# Fitting a helical minibinder to a Hedgehog/intein hint domain protein

How should a pair of helices meet a surface that mixes charge with grease? This site on a Hedgehog/intein hint domain protein from Bacillota posed that problem, with arginines, histidines and acidic residues lying beside hydrophobic strand residues and polar loops. Covering polar groups strips away their water, a cost that new interactions have to repay.

Target sequence: MSTKGASNRYPTTRNGNHRMTSGHINYAWAKAFNKRTLYDHFRRHGEQMKCDTQEAYAAKAVKFANTIDKKNCISFVAKNGTTFKFNKKDGTFAVIIKEKIVVTYFKPQEGIAYYRHQIELNKKK

Starting minibinder, 79 residues: MSKADELEVIVNHLNRMEFDLEGILTALEVKMASGKGTGETKRLYREVLEIYDPVSKANRIFVRKFRREDRAERRRNGQ

In silico complex, binder last:
């Protein structure tokens, strides 16, 4: 028999309900870059992101994901918990899954158009 | 259409292909990293990456060709 749903110990409106501010809810807290694909991403994007090592690339990606910059950064959280984050000033784009793992980090040549396209593809998820 | 213009068209198409492939890789990777991928998802990721790599390499080659020709054209035109 399943439990009858969520615990009532944490009321929905206050139990980490992510409505404290829409901007704060839209930022994901990342623990790491995906280790399984880090080499692939470093190989593809490391020079662009000015990183000499995989470790530096992963660290910068996590730092970007965790930086709160309401002036320059925008984000969207899909229904599956994936966060798409973009810095309007320098064109940096990242994807962070709800497991707090960064899965991509680079500067798309198409800039904000790339971000908007990703949002469009993910609005129904 | 000048030689630089022709190279620019090629670069624009290669750039578009590379970024579309990046989007596909991201979608597959989100599934794998979130524990929702299968062996098929991993196989598709590797197959798409095998397409991405030569496209990206071609892109870098044609960008260099374009920049070299564009600079030469500007010098011929006094710019």
């Amino acid at each position: 028999m399943s439990t009858k749903g969520a615990s009532n110990r944490y009321p929905t409106t206050r139990n980490g309900n992510h409505r404290m501010t829409s901007g704060h809810i839209n930022y994901a807290w990342a623990k790491a870059f995906n280790k399984r694909t880090l080499y692939d991403h470093f190989r593809r994007h490391g020079e662009q992101m000015k990183c000499d090592t995989q470790e530096a690339y992963a660290a910068k990606a996590v730092k970007f994901a965790n930086t709160i910059d309401k002036k320059n950064c925008i984000s969207f959280v899909a229904k599956n918990g994936t966060t798409f984050k973009f810095n309007k000033k320098d064109g940096t784009f990242a994807v962070i899954i709800k497991e707090k793992i960064v899965v991509t980090y680079f500067k798309p040549q198409e800039g904000i158009a790339y971000y908007r396209h990703q949002i469009e593809l993910n609005k129904k998820k | 259409m000048s030689k630089a213009d022709e190279l620019e068209v090629i670069v624009n198409h290669l750039n578009r292909m590379e970024f579309d492939l990046e989007g596909i890789l991201t979608a597959l990777e989100v599934k794998m990293a979130s524990g929702k991928g299968t062996g098929e998802t991993k196989r598709l990721y590797r197959e798409v990456l095998e397409i991405y790599d030569p496209v990206s390499k071609a892109n870098r080659i044609f960008v260099r060709k374009f920049r070299r020709e564009d600079r030469a054209e500007r010098r011929r035109n006094g710019q």

All structures and effects on binding were computed predictions, not measurements. Each step applied one or two swaps to the template, meaning the best design so far, and was judged against it.

## Step 1: E22V and D53E

Together, E22V and D53E were predicted to be strongly unfavorable for binding. In binder helix 1, Glu22 had formed a salt bridge with target Arg44, hydrogen-bonded to His45 and rested against Phe106. In helix 2, Asp53 had paired with target Arg43. The mutant could not be placed reliably, so its contacts were unknown, though losing the Glu22 carboxylate was a plausible cause. The template stood.

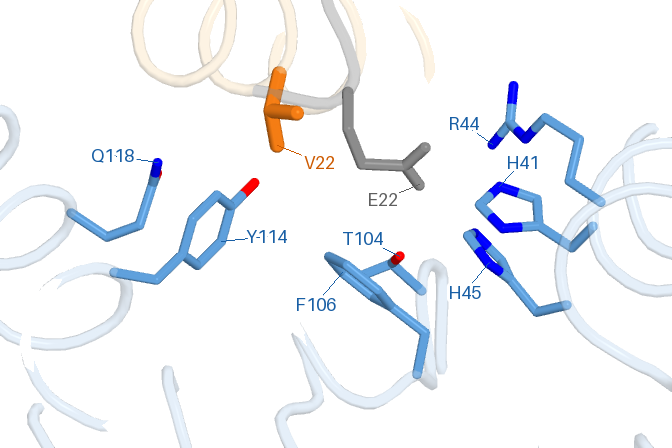
E22V near target Arg44, His45 and Phe106, with the old side chain gray, the new one orange and target residues blue. In every panel, a dashed line is a polar contact in that particular model; the discussion ignores those that don't recur across predictions.

## Step 2: F19N and M32S

With F19N and M32S, the binder's predicted hold became much tighter. On helix 1, Phe19 had leaned on target Tyr114, whereas Asn19 met both Tyr114 and Glu110. Met32 had lacked a steady partner, and Ser32 only grazed target Arg36. Hydrogen bonds also appeared from the binder's Gly23 backbone to target Tyr114 and from binder Thr26 to target Thr104. Smaller side chains may have let the helix settle better, but neither swap was tested alone. Both entered the template.

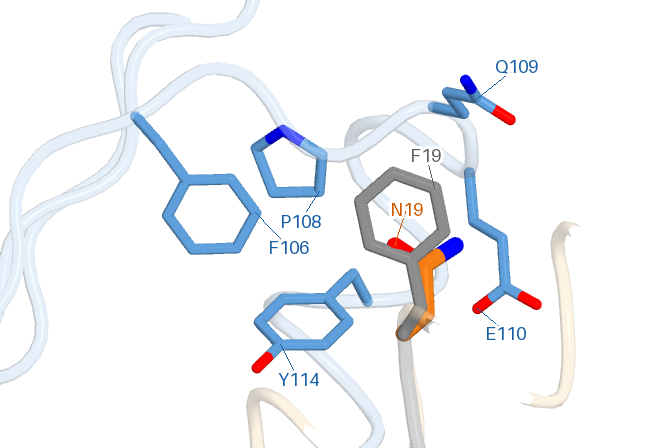
F19N beside target Glu110 and Tyr114.

## Step 3: A33M and Y52F

A33M with Y52F made for a worse predicted binder. Ala33, on helix 1, had brushed the target, while Met33 lay against its Asn34, Ile97 and Ile101. On helix 2, Phe52 kept tyrosine's contact with target Arg44. Binder Asn15 lost its hydrogen bond to target Gln109, but the contacts did not clearly explain the decline. Both swaps were dropped.

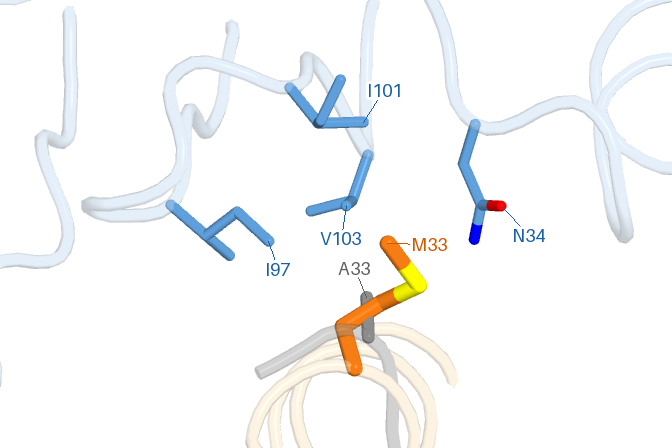
A33M among target Asn34, Ile97, Ile101 and Val103.

## Step 4: N19D

The N19D mutant was expected to bind more avidly than the template, and replaced it. Like Asn19, binder Asp19 touched target Tyr114, but it also nestled against Pro108 and Gln109 and hydrogen-bonded to the backbone of Gln109 and Glu110. Backbone NH groups suit a carboxylate, which probably outweighed repulsion from the Glu110 side chain.

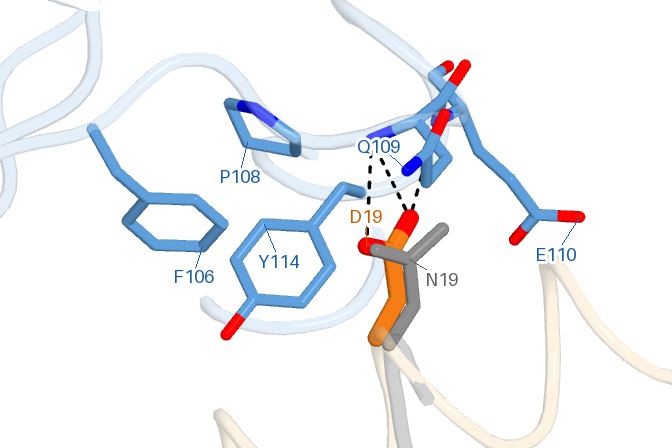
N19D beside target Pro108, Gln109, Glu110 and Tyr114.

## Step 5: E22L and L49Y

E22L plus L49Y was computed to be highly unfavorable for binding. Binder Leu22 touched target His45 and Phe106 but could not supply glutamate's salt bridge or hydrogen bond. On helix 2, Tyr49 only skimmed target Asp40 and Arg44, where Leu49 had sat snugly, and binder Asp53 lost its bridge to target Arg43. Either swap could have done the damage, and neither was kept.

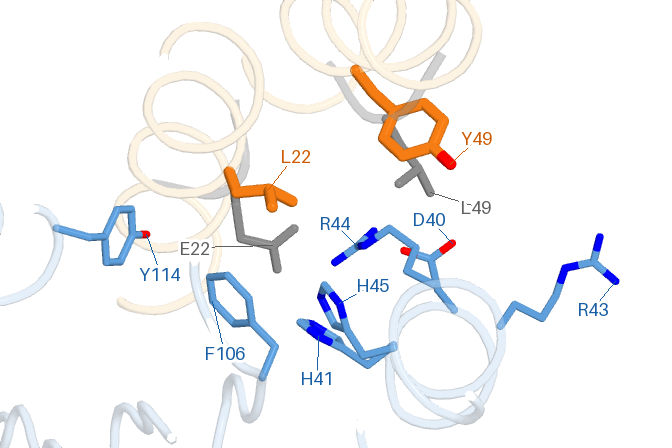
E22L and L49Y near target Asp40, Arg44, His45 and Phe106.

## Step 6: N15H and S34T

N15H and S34T left the modelled hold about where it was. On helix 1, His15 met target Gln109 as asparagine had, and Thr34 rested on target Ile97, which serine had hardly reached. Binder Tyr45 and Leu49 lost contact with target Thr37 and Asp40, respectively, perhaps offsetting any gain. The template was unchanged.

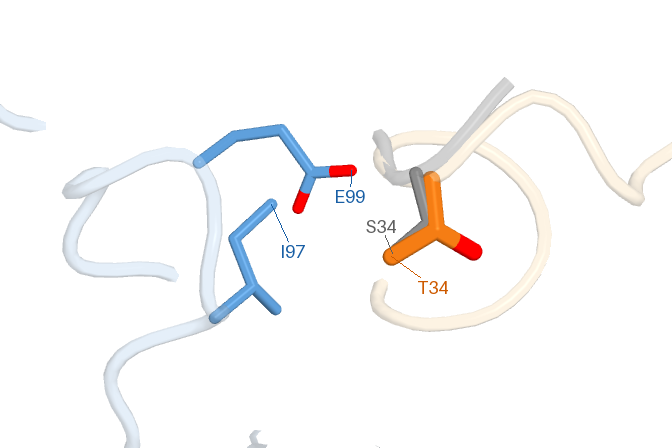
S34T near target Ile97 and Glu99.

## Step 7: E29T

E29T made for an essentially unchanged binder in the prediction. Glu29, on helix 1, had hydrogen-bonded to target Asn34, Thr37 and His41, while Thr29 retained only the contact with target Val103. Those bonds may have barely repaid the cost of taking glutamate out of water. Glu29 stayed.

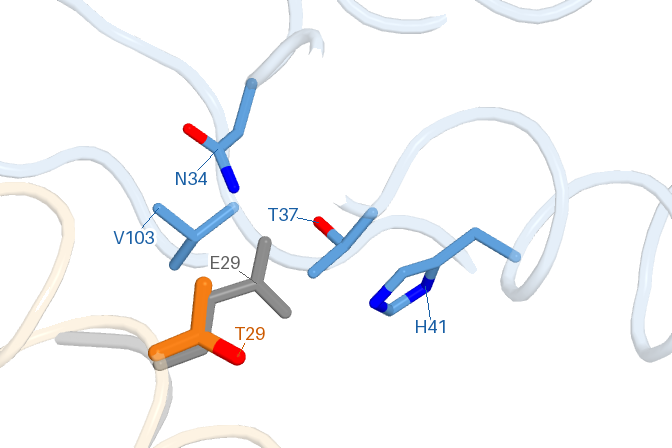
E29T among target Asn34, Thr37, His41 and Val103.

## Step 8: E22Y and A27E

The mutant carrying E22Y and A27E was expected to bind far less avidly than the template. No trustworthy arrangement of the complex emerged. Binder Ala27 had made no lasting contact, so suspicion fell on the loss of Glu22's bonds to target Arg44 and His45, although the added charge at position 27 could also have mattered. The pair was discarded.

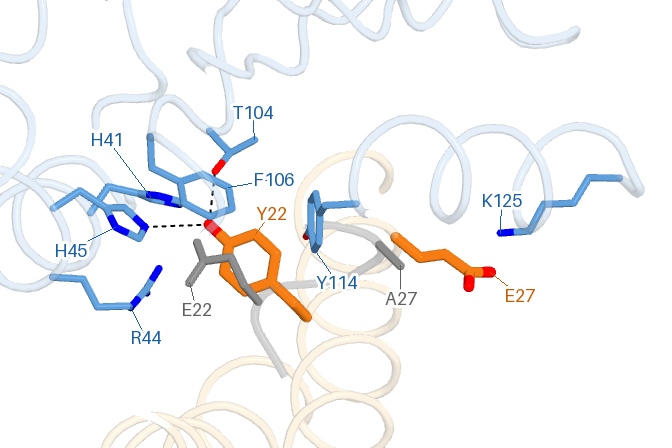
E22Y and A27E with target Arg44, His45, Phe106 and Lys125.

## Step 9: E29R

E29R was predicted to be very unfavorable for binding. Binder Arg29 hydrogen-bonded to target His41 and Thr104 but brought positive charge near Arg44. The binder shifted, pulling its Leu49 off target Asp40 and Arg44. Since threonine had been tolerated here, arginine's charge or bulk was a likelier culprit than the missing glutamate. The swap was dropped.

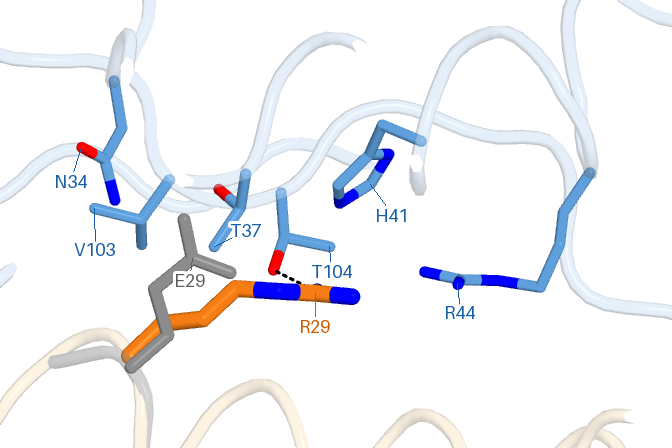
E29R near target His41, Arg44 and Thr104.

## Step 10: R16K

After R16K, the predicted grip was neither tighter nor looser. Arg16, on binder helix 1, had formed a salt bridge with target Glu110, which Lys16 scarcely reached. That ion pair apparently contributed little, as often happens where water competes. The template kept arginine.

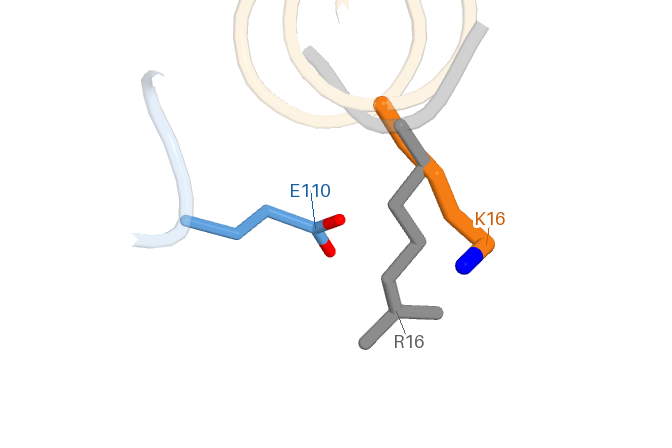
R16K beside target Glu110.

## Step 11: D5E

D5E gave a binder computed to be about as good as before. Neither acid at this early position in helix 1 engaged the target steadily. A salt bridge appeared between binder Arg46 and target Asp40 without evident benefit, and the swap was not carried forward.

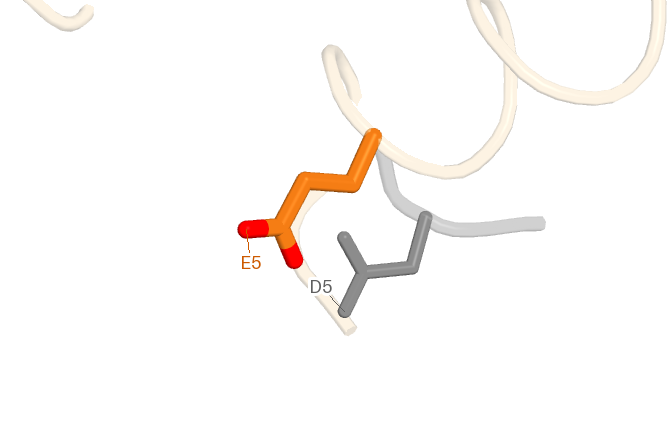
D5E, with no target residue close enough to draw.

## Step 12: N15S

The N15S mutant was expected to bind much as the template did. Binder Ser15 preserved the contact with target Gln109 and added a hydrogen bond to it, as did binder Asn59. Meanwhile, binder Asp20 came near target Glu110, and that repulsion may have cancelled the gains. Asn15 remained.

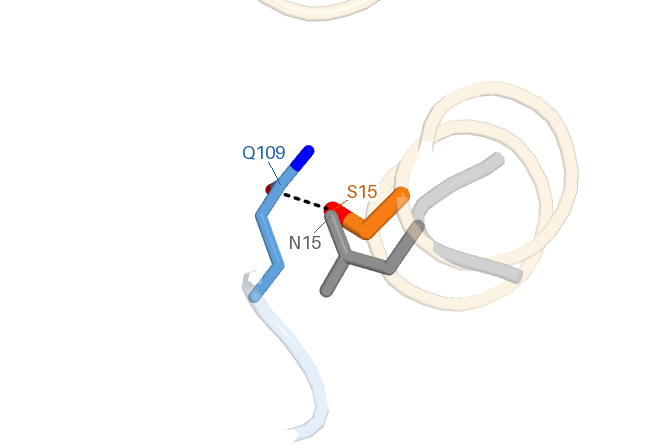
N15S beside target Gln109.

## Step 13: L49M

L49M was neutral for predicted binding. Binder Met49 covered target Asp40 and Arg44 as leucine had, suggesting that either flexible nonpolar side chain could do the job. A new hydrogen bond from binder Tyr45 to target Asp40 brought no clear advantage, and the template stood.

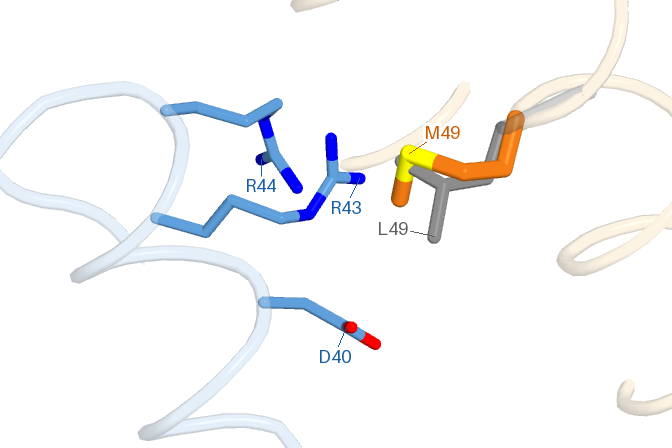
L49M near target Asp40, Arg43 and Arg44.

## Step 14: V30M

V30M neither tightened nor loosened the modelled hold. Val30, on binder helix 1, had touched target Ile97, and the longer Met30 also spread over strand residues Thr82, Phe84 and Val95. The cost of immobilizing methionine may have consumed what the broader packing offered. Valine was retained.

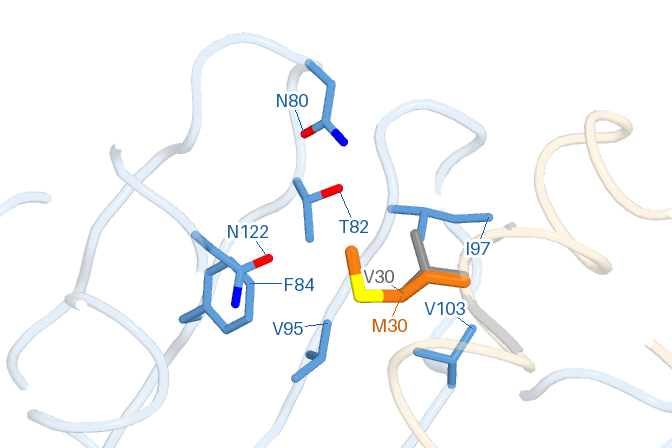
V30M among target Thr82, Phe84, Val95 and Ile97.

## Step 15: R16N

R16N made for a predicted binder on a par with the template. Binder Asn16 gave up target Glu110 for contact and a backbone hydrogen bond with target Arg9, which also paired with binder Asp20. As with lysine, the bridge to Glu110 seemed dispensable. The swap was not adopted.

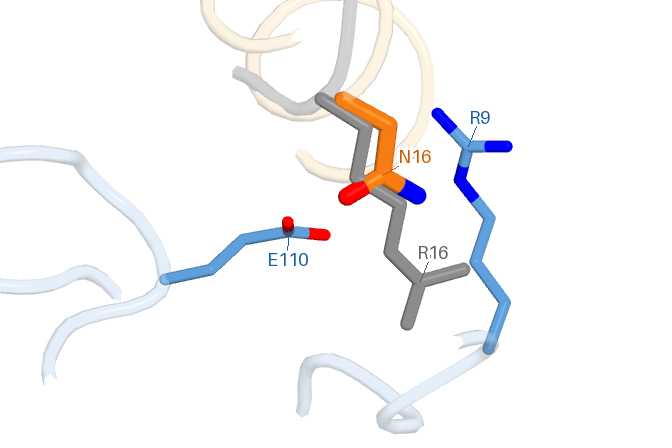
R16N near target Arg9 and Glu110, with the old binder laid onto the new pose.

## Step 16: N59R

The N59R mutant was expected to bind more avidly than the template. Asn59, on binder helix 2, had only just reached target Gln109, whereas Arg59 lay against it and formed a hydrogen bond. Arginine's length probably helped it span the gap to this loop. The mutant became the template.

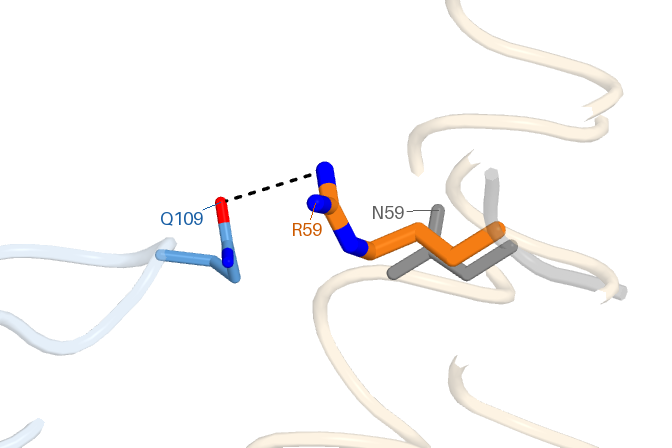
N59R beside target Gln109.

## Step 17: E22Y

E22Y alone was predicted to be strongly unfavorable for binding. Binder Tyr22 hydrogen-bonded to target His41, His45 and Thr104 and pressed against Arg44 and Phe106, but the salt bridge was gone. So was the bond from the binder's Gly23 backbone to target Tyr114, along with some helix 2 packing. A bulky neutral ring apparently could not stand in for the carboxylate, so Glu22 stayed.

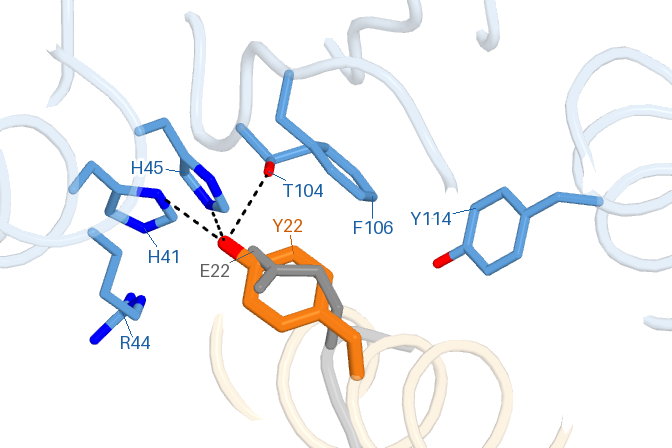
E22Y among target His41, Arg44, His45, Thr104 and Phe106.

## The design with F19D, M32S and N59R

The best design came from step 16 and was predicted to bind far better than the start, with a confidently modelled interface.

Final sequence: MSKADELEVIVNHLNRMEDDLEGILTALEVKSASGKGTGETKRLYREVLEIYDPVSKARRIFVRKFRREDRAERRRNGQ

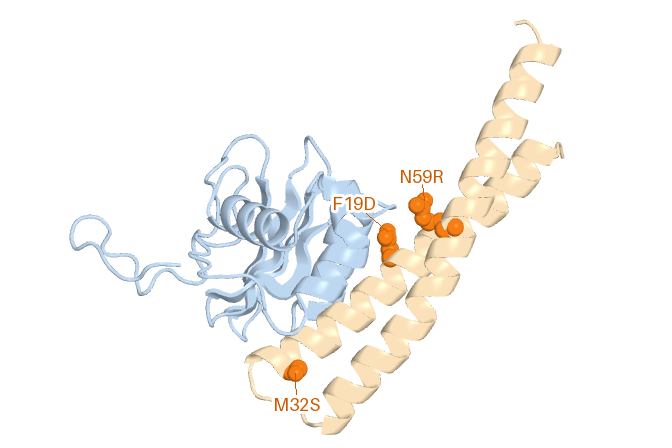
The whole final complex, with the target pale blue, the binder pale orange and side chains that differ from the start as orange spheres.

Above all, the predictions favored keeping glutamate at binder position 22, facing target Arg44 and His45. Every design without it fared far worse, although only tyrosine was tested alone. They also rewarded engaging the target loop around Gln109, with a short acid at binder position 19 accepting backbone hydrogen bonds and a long donor, arginine, at position 59.

Around these anchors, the predictions accepted valine or methionine at binder position 30 over the target strands, and leucine or methionine at 49 against target Asp40 and Arg44. Binder positions 5, 15 and 16 tolerated the swaps tried, and extra contacts alone did not reliably help. The changes to avoid, as modelled, lay near target Arg44: trading the binder's acid at 22 for a neutral side chain, or placing arginine at 29.